# A minibinder at the strand and loops of a coral Apple domain protein

The target is an Apple domain-containing protein from the stony corals (Scleractinia), and the chain shown may be one domain of a larger protein. The site combines a β-strand, the loops around it and a small stretch of helix.

Target sequence: MLWIFRYFLACVSFTNLVTAEDQCRIEINIRGMALKGFVFKRMTVTAPHNCDFLCEREISCQSYNFNRKEQICELNNRTKDARPENFRSDPAWFYIRRLNGRAPLGSIPELPARSCREIKASEGKDTVSNKYWLDPSGTGKAVLVYCDMNLEGKSSLRHR

Starting minibinder, 94 residues: MVFLYDLENEYGREYFIILDIEKEGGKFRVKMEVFDVGDIGGLVDSLEIPEYVPEEEILNKLEDRLDELGEKVPASEEEIEKAFDYAEEKLKSQ

Predicted structure:
Amino acid sequence: MLWIFRYFLACVSFTNLVTAEDQCRIEINIRGMALKGFVFKRMTVTAPHNCDFLCEREISCQSYNFNRKEQICELNNRTKDARPENFRSDPAWFYIRRLNGRAPLGSIPELPARSCREIKASEGKDTVSNKYWLDPSGTGKAVLVYCDMNLEGKSSLRHR
Amino acid sequence: MVFLYDLENEYGREYFIILDIEKEGGKFRVKMEVFDVGDIGGLVDSLEIPEYVPEEEILNKLEDRLDELGEKVPASEEEIEKAFDYAEEKLKSQ
């Protein structure tokens, strides 16, 4: 009976319909992990949806870390895809990627990338060559830089 | 127009070479800055050619400065040549 509903949902690879929304939220919501080093705002909230709301109001928010026990919300200006080396195990925490209105990394000067490679990591292999906002020095000075995303595999093959 | 080349030496140390290229009347002015990615605000070298000059003069100055950079960072001749080829490509594409 339960397996019949598997065919009706976009999140079908491992879903059953009774828990399909919970499984989609689980794919968005990663238990036991947090993105370290890119928190730009931290506050106490009473529930997870308040952290989601706070992220949606920040133009540079890309994701957030949430601690249910301590009720701490940490807003990140990166996704785990942009900085996989900073995405670390932390049993008390949840990691959630921003769903609505997330600005692509480097698309606005308030959210500069460190490099063209970081943009491609953050936004995926289909990222187009274009001008993007970068902070190459790491000092917070955004500069509009042309990123050639069609390099012969070198940038896509880098192990960083 | 501003371009970034990501140079990684054989030791895994990464540097960003930022090239600001402007063309006018068939001549170019160029600014190059090199940052050590591991150090915030880590400017390790720069070259500024603020007057518009012919392409060949830009390429000669860039080649000399990049060769010096290779001894400083360090970087191999091959790694420096790739950085120079990138700069030449972007200059010619203007």

Every structure and verdict here comes from computed predictions of the interface, not from measurement. Each step mutates the best design so far, initially the starting one. Residues numbered above 100 are the target's, and all others named are the binder's.

## The binder loop at target R114 and S137

Step 1 makes G41T in the loop after the binder's third strand, where glycine forms a main-chain hydrogen bond with target S137. The predicted effect on binding is a large impairment, and G41 stays. The variant has no reliable placement on the target. Glycine can adopt backbone angles that are costly for other residues, and this loop may depend on that freedom.

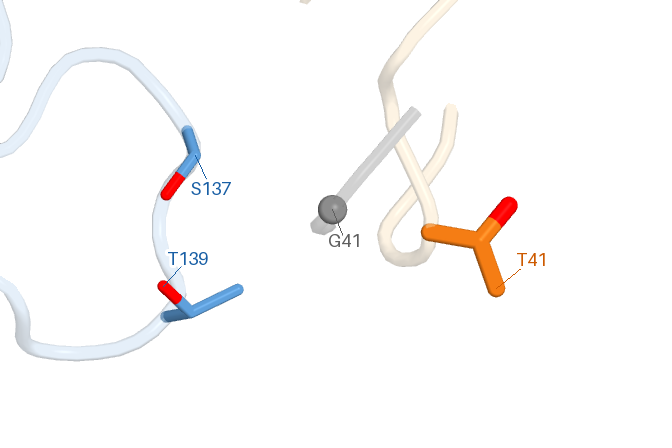
G41T overlaid on the earlier pose, with the old residue in gray, the new side chain in orange and target S137 and T139 in blue. Here and below, any dashes link polar atoms that lie close in one sampled model; only those that persist from model to model count as bonds in the text.

Step 2 pairs V37L with G42S in the same loop. The V37 backbone hydrogen-bonds to target R114, while G42 only grazes S137. Predicted affinity is sharply down, and neither mutation is kept. The modelled complex is too uncertain to read. Either change could disturb the loop's shape, but their effects cannot be separated.

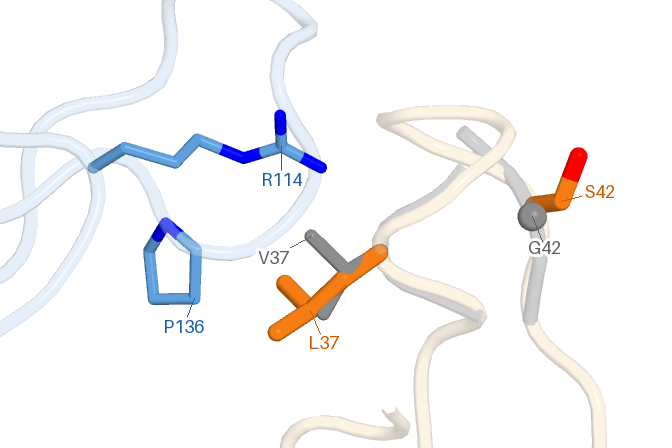
V37L and G42S overlaid on the earlier pose, with target R114 and P136.

## The first strand and its neighbours

Step 3 makes D6N on the first strand, where aspartate forms a salt bridge with target R117. Following this mutation, the binder is expected to bind much less tightly, so D6 stays. No dependable binding geometry emerges. Asparagine keeps roughly the shape of aspartate without its charge, which suggests that the charge matters beside this arginine.

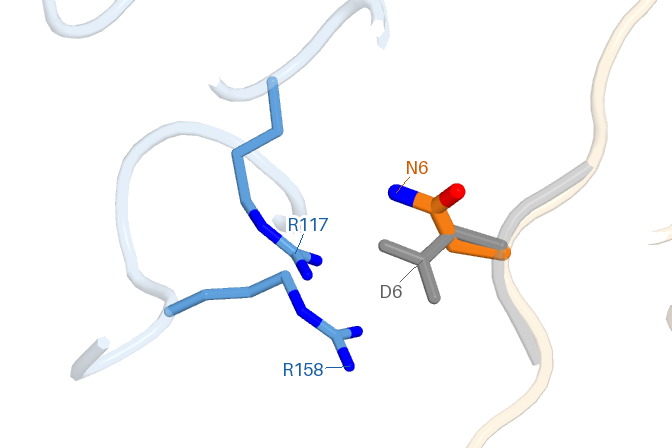
D6N superimposed on the earlier pose, with target R117 and R158.

Step 4 makes F3L, replacing a first-strand ring that rests against target Y146. The prediction is a severe impairment, and F3 is retained. The variant cannot be positioned with confidence. Leucine is still hydrophobic, but probably substitutes poorly for a flat aromatic surface against tyrosine.

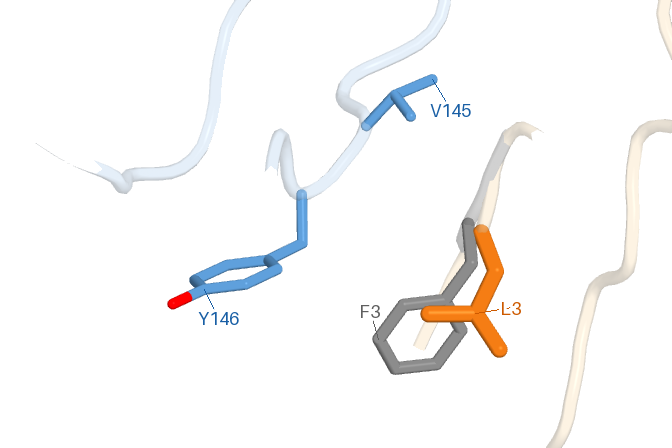
F3L overlaid on the earlier pose, beside target V145 and Y146.

Step 5 combines F3L, again at the Y146 contact, with G12A, at a second-strand position that has no lasting contact with the target. Computed affinity is far down, and both are dropped. Once more the placement is unresolved. F3L alone suffices for such a loss, so little can be said about G12A except that it offers no evident rescue.

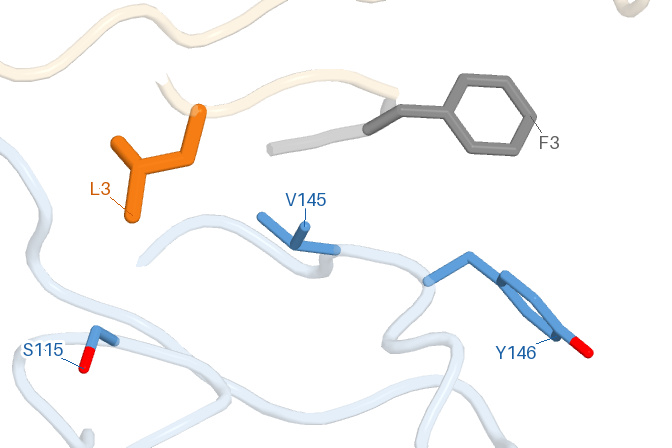
F3L from the double mutant, set on the earlier pose with target S115, V145 and Y146.

Step 6 makes L4A on the first strand and I18L on the second. L4 brushes target S115, L134, P136, V145 and Y146, and I18 lies against P136. Following these mutations, the binder is predicted to bind about as tightly as the best design so far, which remains unchanged.

The binder nevertheless shifts. A4 forms a main-chain hydrogen bond with target Y146, L18 touches both P136 and V145, and Y5 reaches L151. D6 exchanges its salt bridge for packing against R117 and a hydrogen bond to that residue's backbone, while V2 leaves V143 and I40 leaves T139. The gains and losses may simply cancel.

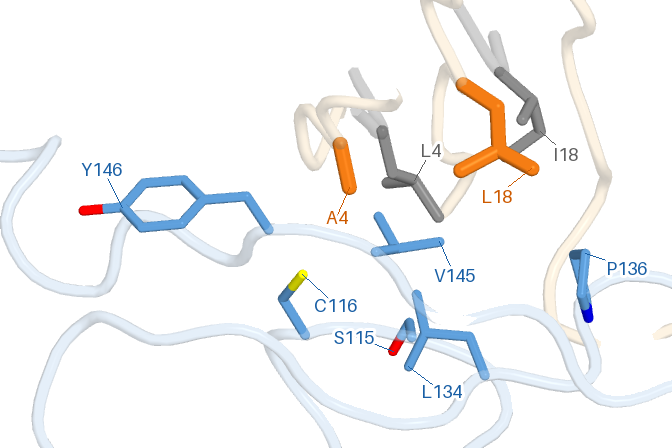
L4A and I18L among target S115, C116, L134, P136, V145 and Y146.

Step 7 makes V2W and E8Q, both on the first strand. V2 sits against target V143 and V145 and pairs its backbone with Y146, whereas E8 has no regular partner. A large impairment is predicted, and the pair is discarded. No trustworthy complex is obtained. Tryptophan may be too bulky where the strands meet, though the lost charge at position 8 could also contribute.

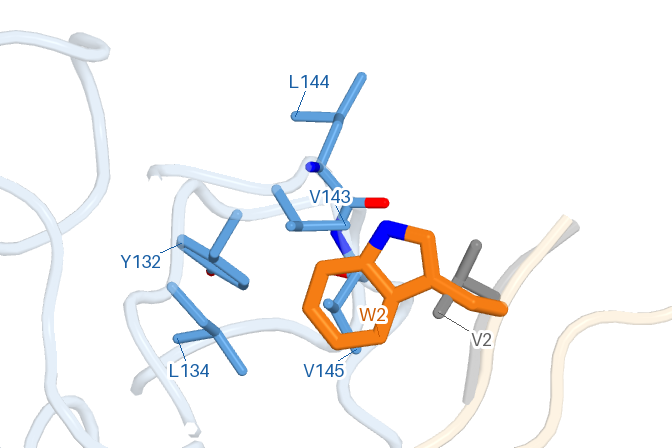
V2W overlaid on the earlier pose, with target Y132, L134, V143, L144 and V145.

Step 8 makes D6Y, again replacing the salt-bridge partner of target R117. Predicted affinity falls steeply, and aspartate stays. The new contacts cannot be assigned reliably. A small amide and a large aromatic now fare alike, and the missing negative charge is the simplest shared explanation.

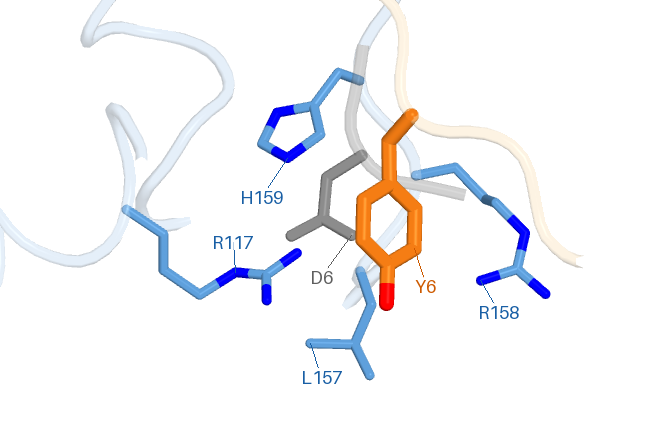
D6Y with target R117, L157, R158 and H159.

## The sheet face and the adjoining loop

Step 9 makes F16I on the second strand and F35I on the third. F16 covers target R114, S115 and P136, and F35 leans on S137. Following both mutations, the binder is expected to hold the target far less tightly, and neither is adopted. Its position becomes uncertain. Packing against these target loops may suffer, but the result does not say which replacement is responsible.

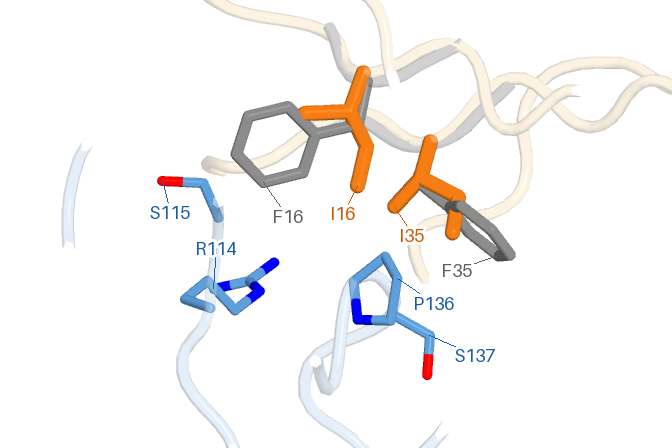
F16I and F35I superimposed on the earlier pose, with target R114, S115, P136 and S137.

Step 10 joins V2I, at the contact with target V143, V145 and Y146, to D36Q, at a third-strand residue that just reaches R114. The computed effect is a major impairment, so both are left behind. There is no clear binding mode to inspect. An extra carbon might crowd the paired strands, or removing an acid might weaken attraction to R114.

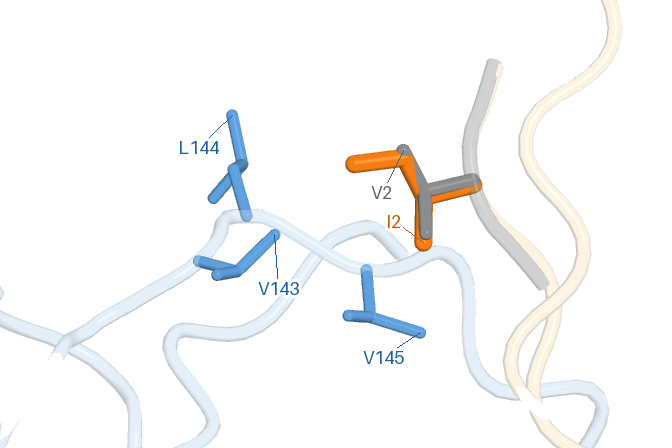
V2I overlaid on the earlier pose, beside target V143, L144 and V145.

Step 11 combines L4A with the loop mutation D39E. L4 makes only glancing contacts, including target V145 and Y146, and D39 lightly touches R114 and S137. Predicted affinity is up, and this double mutant becomes the best design so far.

The binder shifts, with A4 hydrogen-bonded to the target Y146 backbone and the E39 backbone bonded to R114. Y5 meets L151, and D6 touches C116 and bonds to the R117 backbone in place of its salt bridge. V2 loses V143, and F16 loses R114. Much of this repeats step 6, suggesting that alanine lets the strands pair more closely. Neither mutation is tested alone, however, so the improvement belongs to the pair.

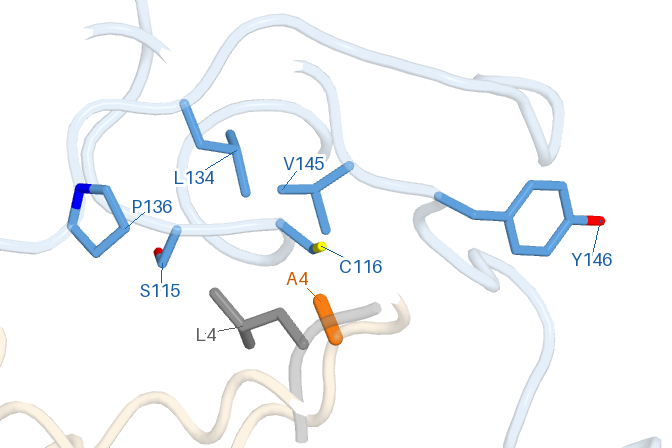
L4A with target S115, C116, L134, P136, V145 and Y146.

Step 12 makes E39V at the loop residue whose backbone now bonds to target R114. Following this mutation, the binder is predicted to bind more tightly, and V39 is carried forward with A4. The same hydrogen bond persists, so the contacts do not explain the gain. Valine's restricted backbone may help hold the loop in shape.

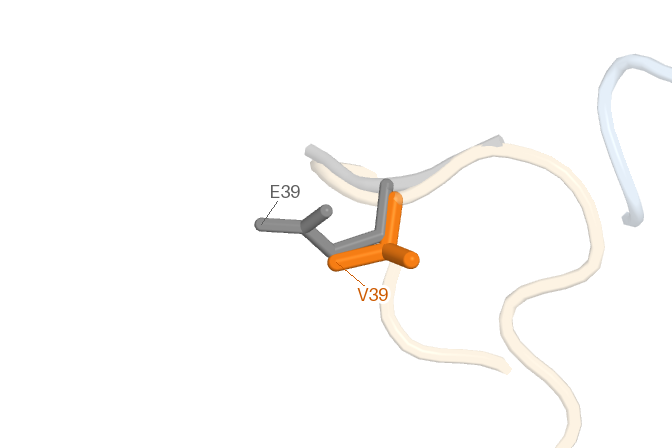
E39V, with no target residue near enough to be drawn.

## The helices near target R160

Step 13 makes D36Y on the third strand and F84W on the second helix. D36 skims target R114, and in the current design F84 rests against R160. The predicted result is a large impairment, and neither mutation survives. The complex cannot be modelled with assurance. Both replacements add bulk, and, as in step 10, the acid at position 36 disappears, but no single cause is isolated.

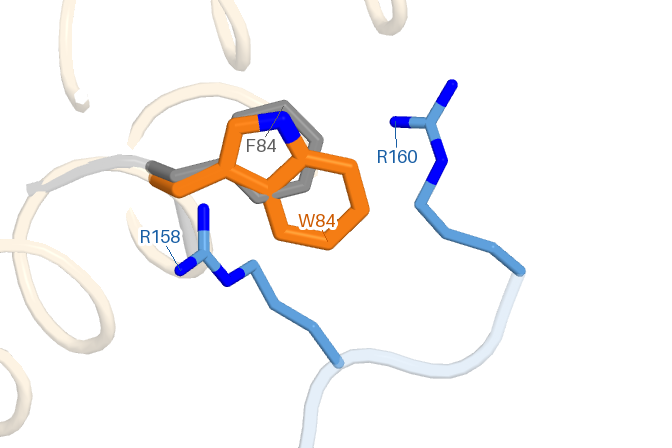
F84W with target R158 and R160.

Step 14 makes K23R on the second strand and E63L on the first helix. K23 has no persistent target contact, and E63 lies at the fringe of target R160. Computed affinity is down, and the pair is set aside. L63 now packs against R160, while binder E14 trades a hydrogen bond to S115 for a salt bridge with R117. The added packing may not repay the loss of an acid near arginine, although K23R could also play a part.

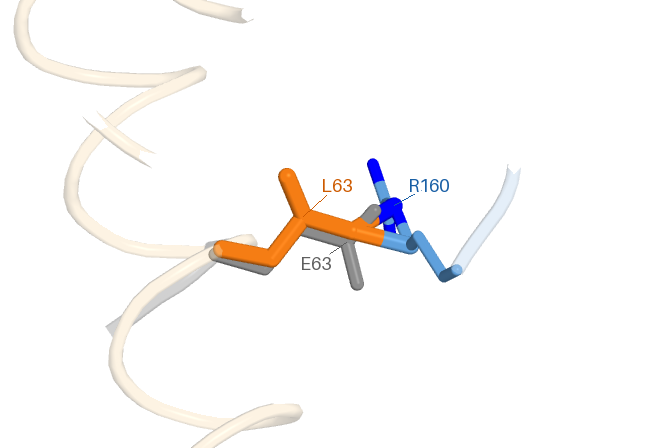
E63L beside target R160.

Step 15 combines V2E on the first strand with D85E on the second helix. V2 touches target V145 and pairs with the Y146 backbone, and D85 forms a salt bridge with R160. Following these mutations, the binder is expected to bind less tightly, so V2 and D85 stay. E2 preserves both contacts, but E85 no longer engages the target, and I18 moves from P136 to V145. The lost bridge and a charge placed against hydrophobic V145 are both plausible costs.

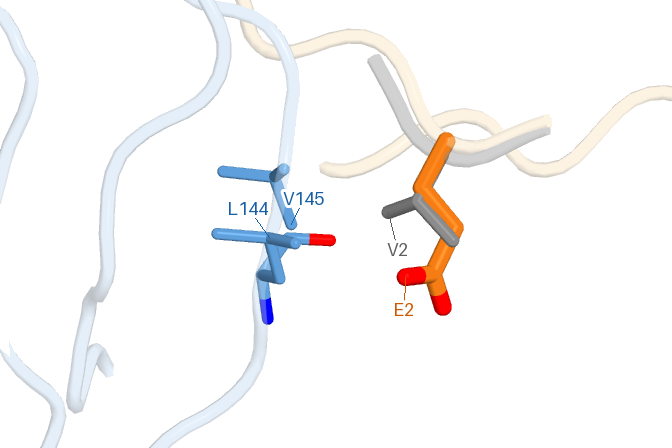
V2E beside target L144 and V145.

## The target loop from P136 to T139

Step 16 makes G41L at the loop glycine bonded to the target S137 backbone. The modelled effect is a severe impairment, and glycine is retained. L41 keeps that bond and adds packing against T139, and E14 gains a salt bridge with R117, so the contacts do not account for the loss. Together with G41T, this suggests that a side chain here strains the loop.

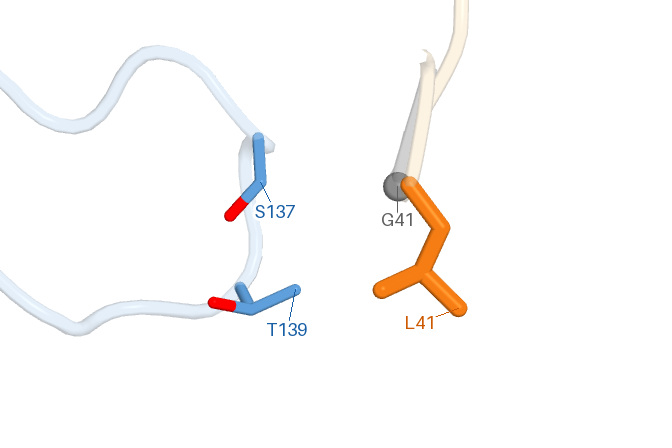
G41L with target S137 and T139.

Step 17 makes F16V on the second strand, where the ring now lies across target S115, C116, L134 and P136. Predicted affinity is sharply up, and the mutation is kept. V16 touches only P136, so extra contact at this position is not the reason. A smaller side chain may let the sheet settle more comfortably against the target. The result casts suspicion on F35I in step 9, although that step uses isoleucine at position 16 and precedes the shift in pose.

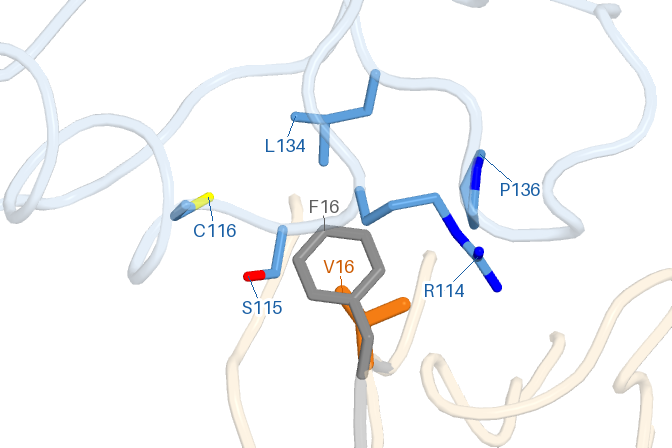
F16V with target R114, S115, C116, L134 and P136.

## The interface as a whole

The best design overall carries L4A, F16V and D39V relative to the start, and is predicted to bind far better.

Its sequence: MVFAYDLENEYGREYVIILDIEKEGGKFRVKMEVFDVGVIGGLVDSLEIPEYVPEEEILNKLEDRLDELGEKVPASEEEIEKAFDYAEEKLKSQ

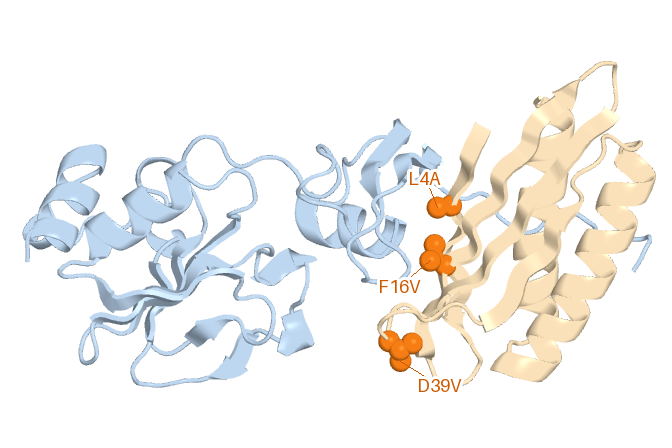
The final complex, with the target pale blue, the binder pale orange and the side chains changed by L4A, F16V and D39V as orange spheres.

The predictions favor a binder whose first strand pairs with the target Y146 backbone through positions 2 and 4. Valine at 2 and a small alanine at 4 lie against target V145, an aromatic ring at 3 meets Y146 alongside M1, and Y5 reaches L151. Acidic residues at 6, 8 and 14 gather around target R117. Aspartate is preferred at 6 in the starting pose, although E8 supplies the salt bridge in the final complex.

Over target P136, the predictions favor compact hydrophobic packing from V16, supported by I18 and F35. The binder loop holds target R114 and S137 through backbone hydrogen bonds at 37, 39 and 41, with valine preferred to glutamate at 39 and glycine favored at 41. On the second helix, Y86 and K90 engage target D148 and E81 touches R160, though none of these is varied.

The clearest changes to avoid, by these predictions, are adding a side chain at 41, neutralizing 6, removing the ring at 3 and restoring the ring at 16. Combined mutations argue more tentatively against bulk or charge at 2, against replacing F35, and against altering the acids at 36, 63 and 85 near the target's arginines.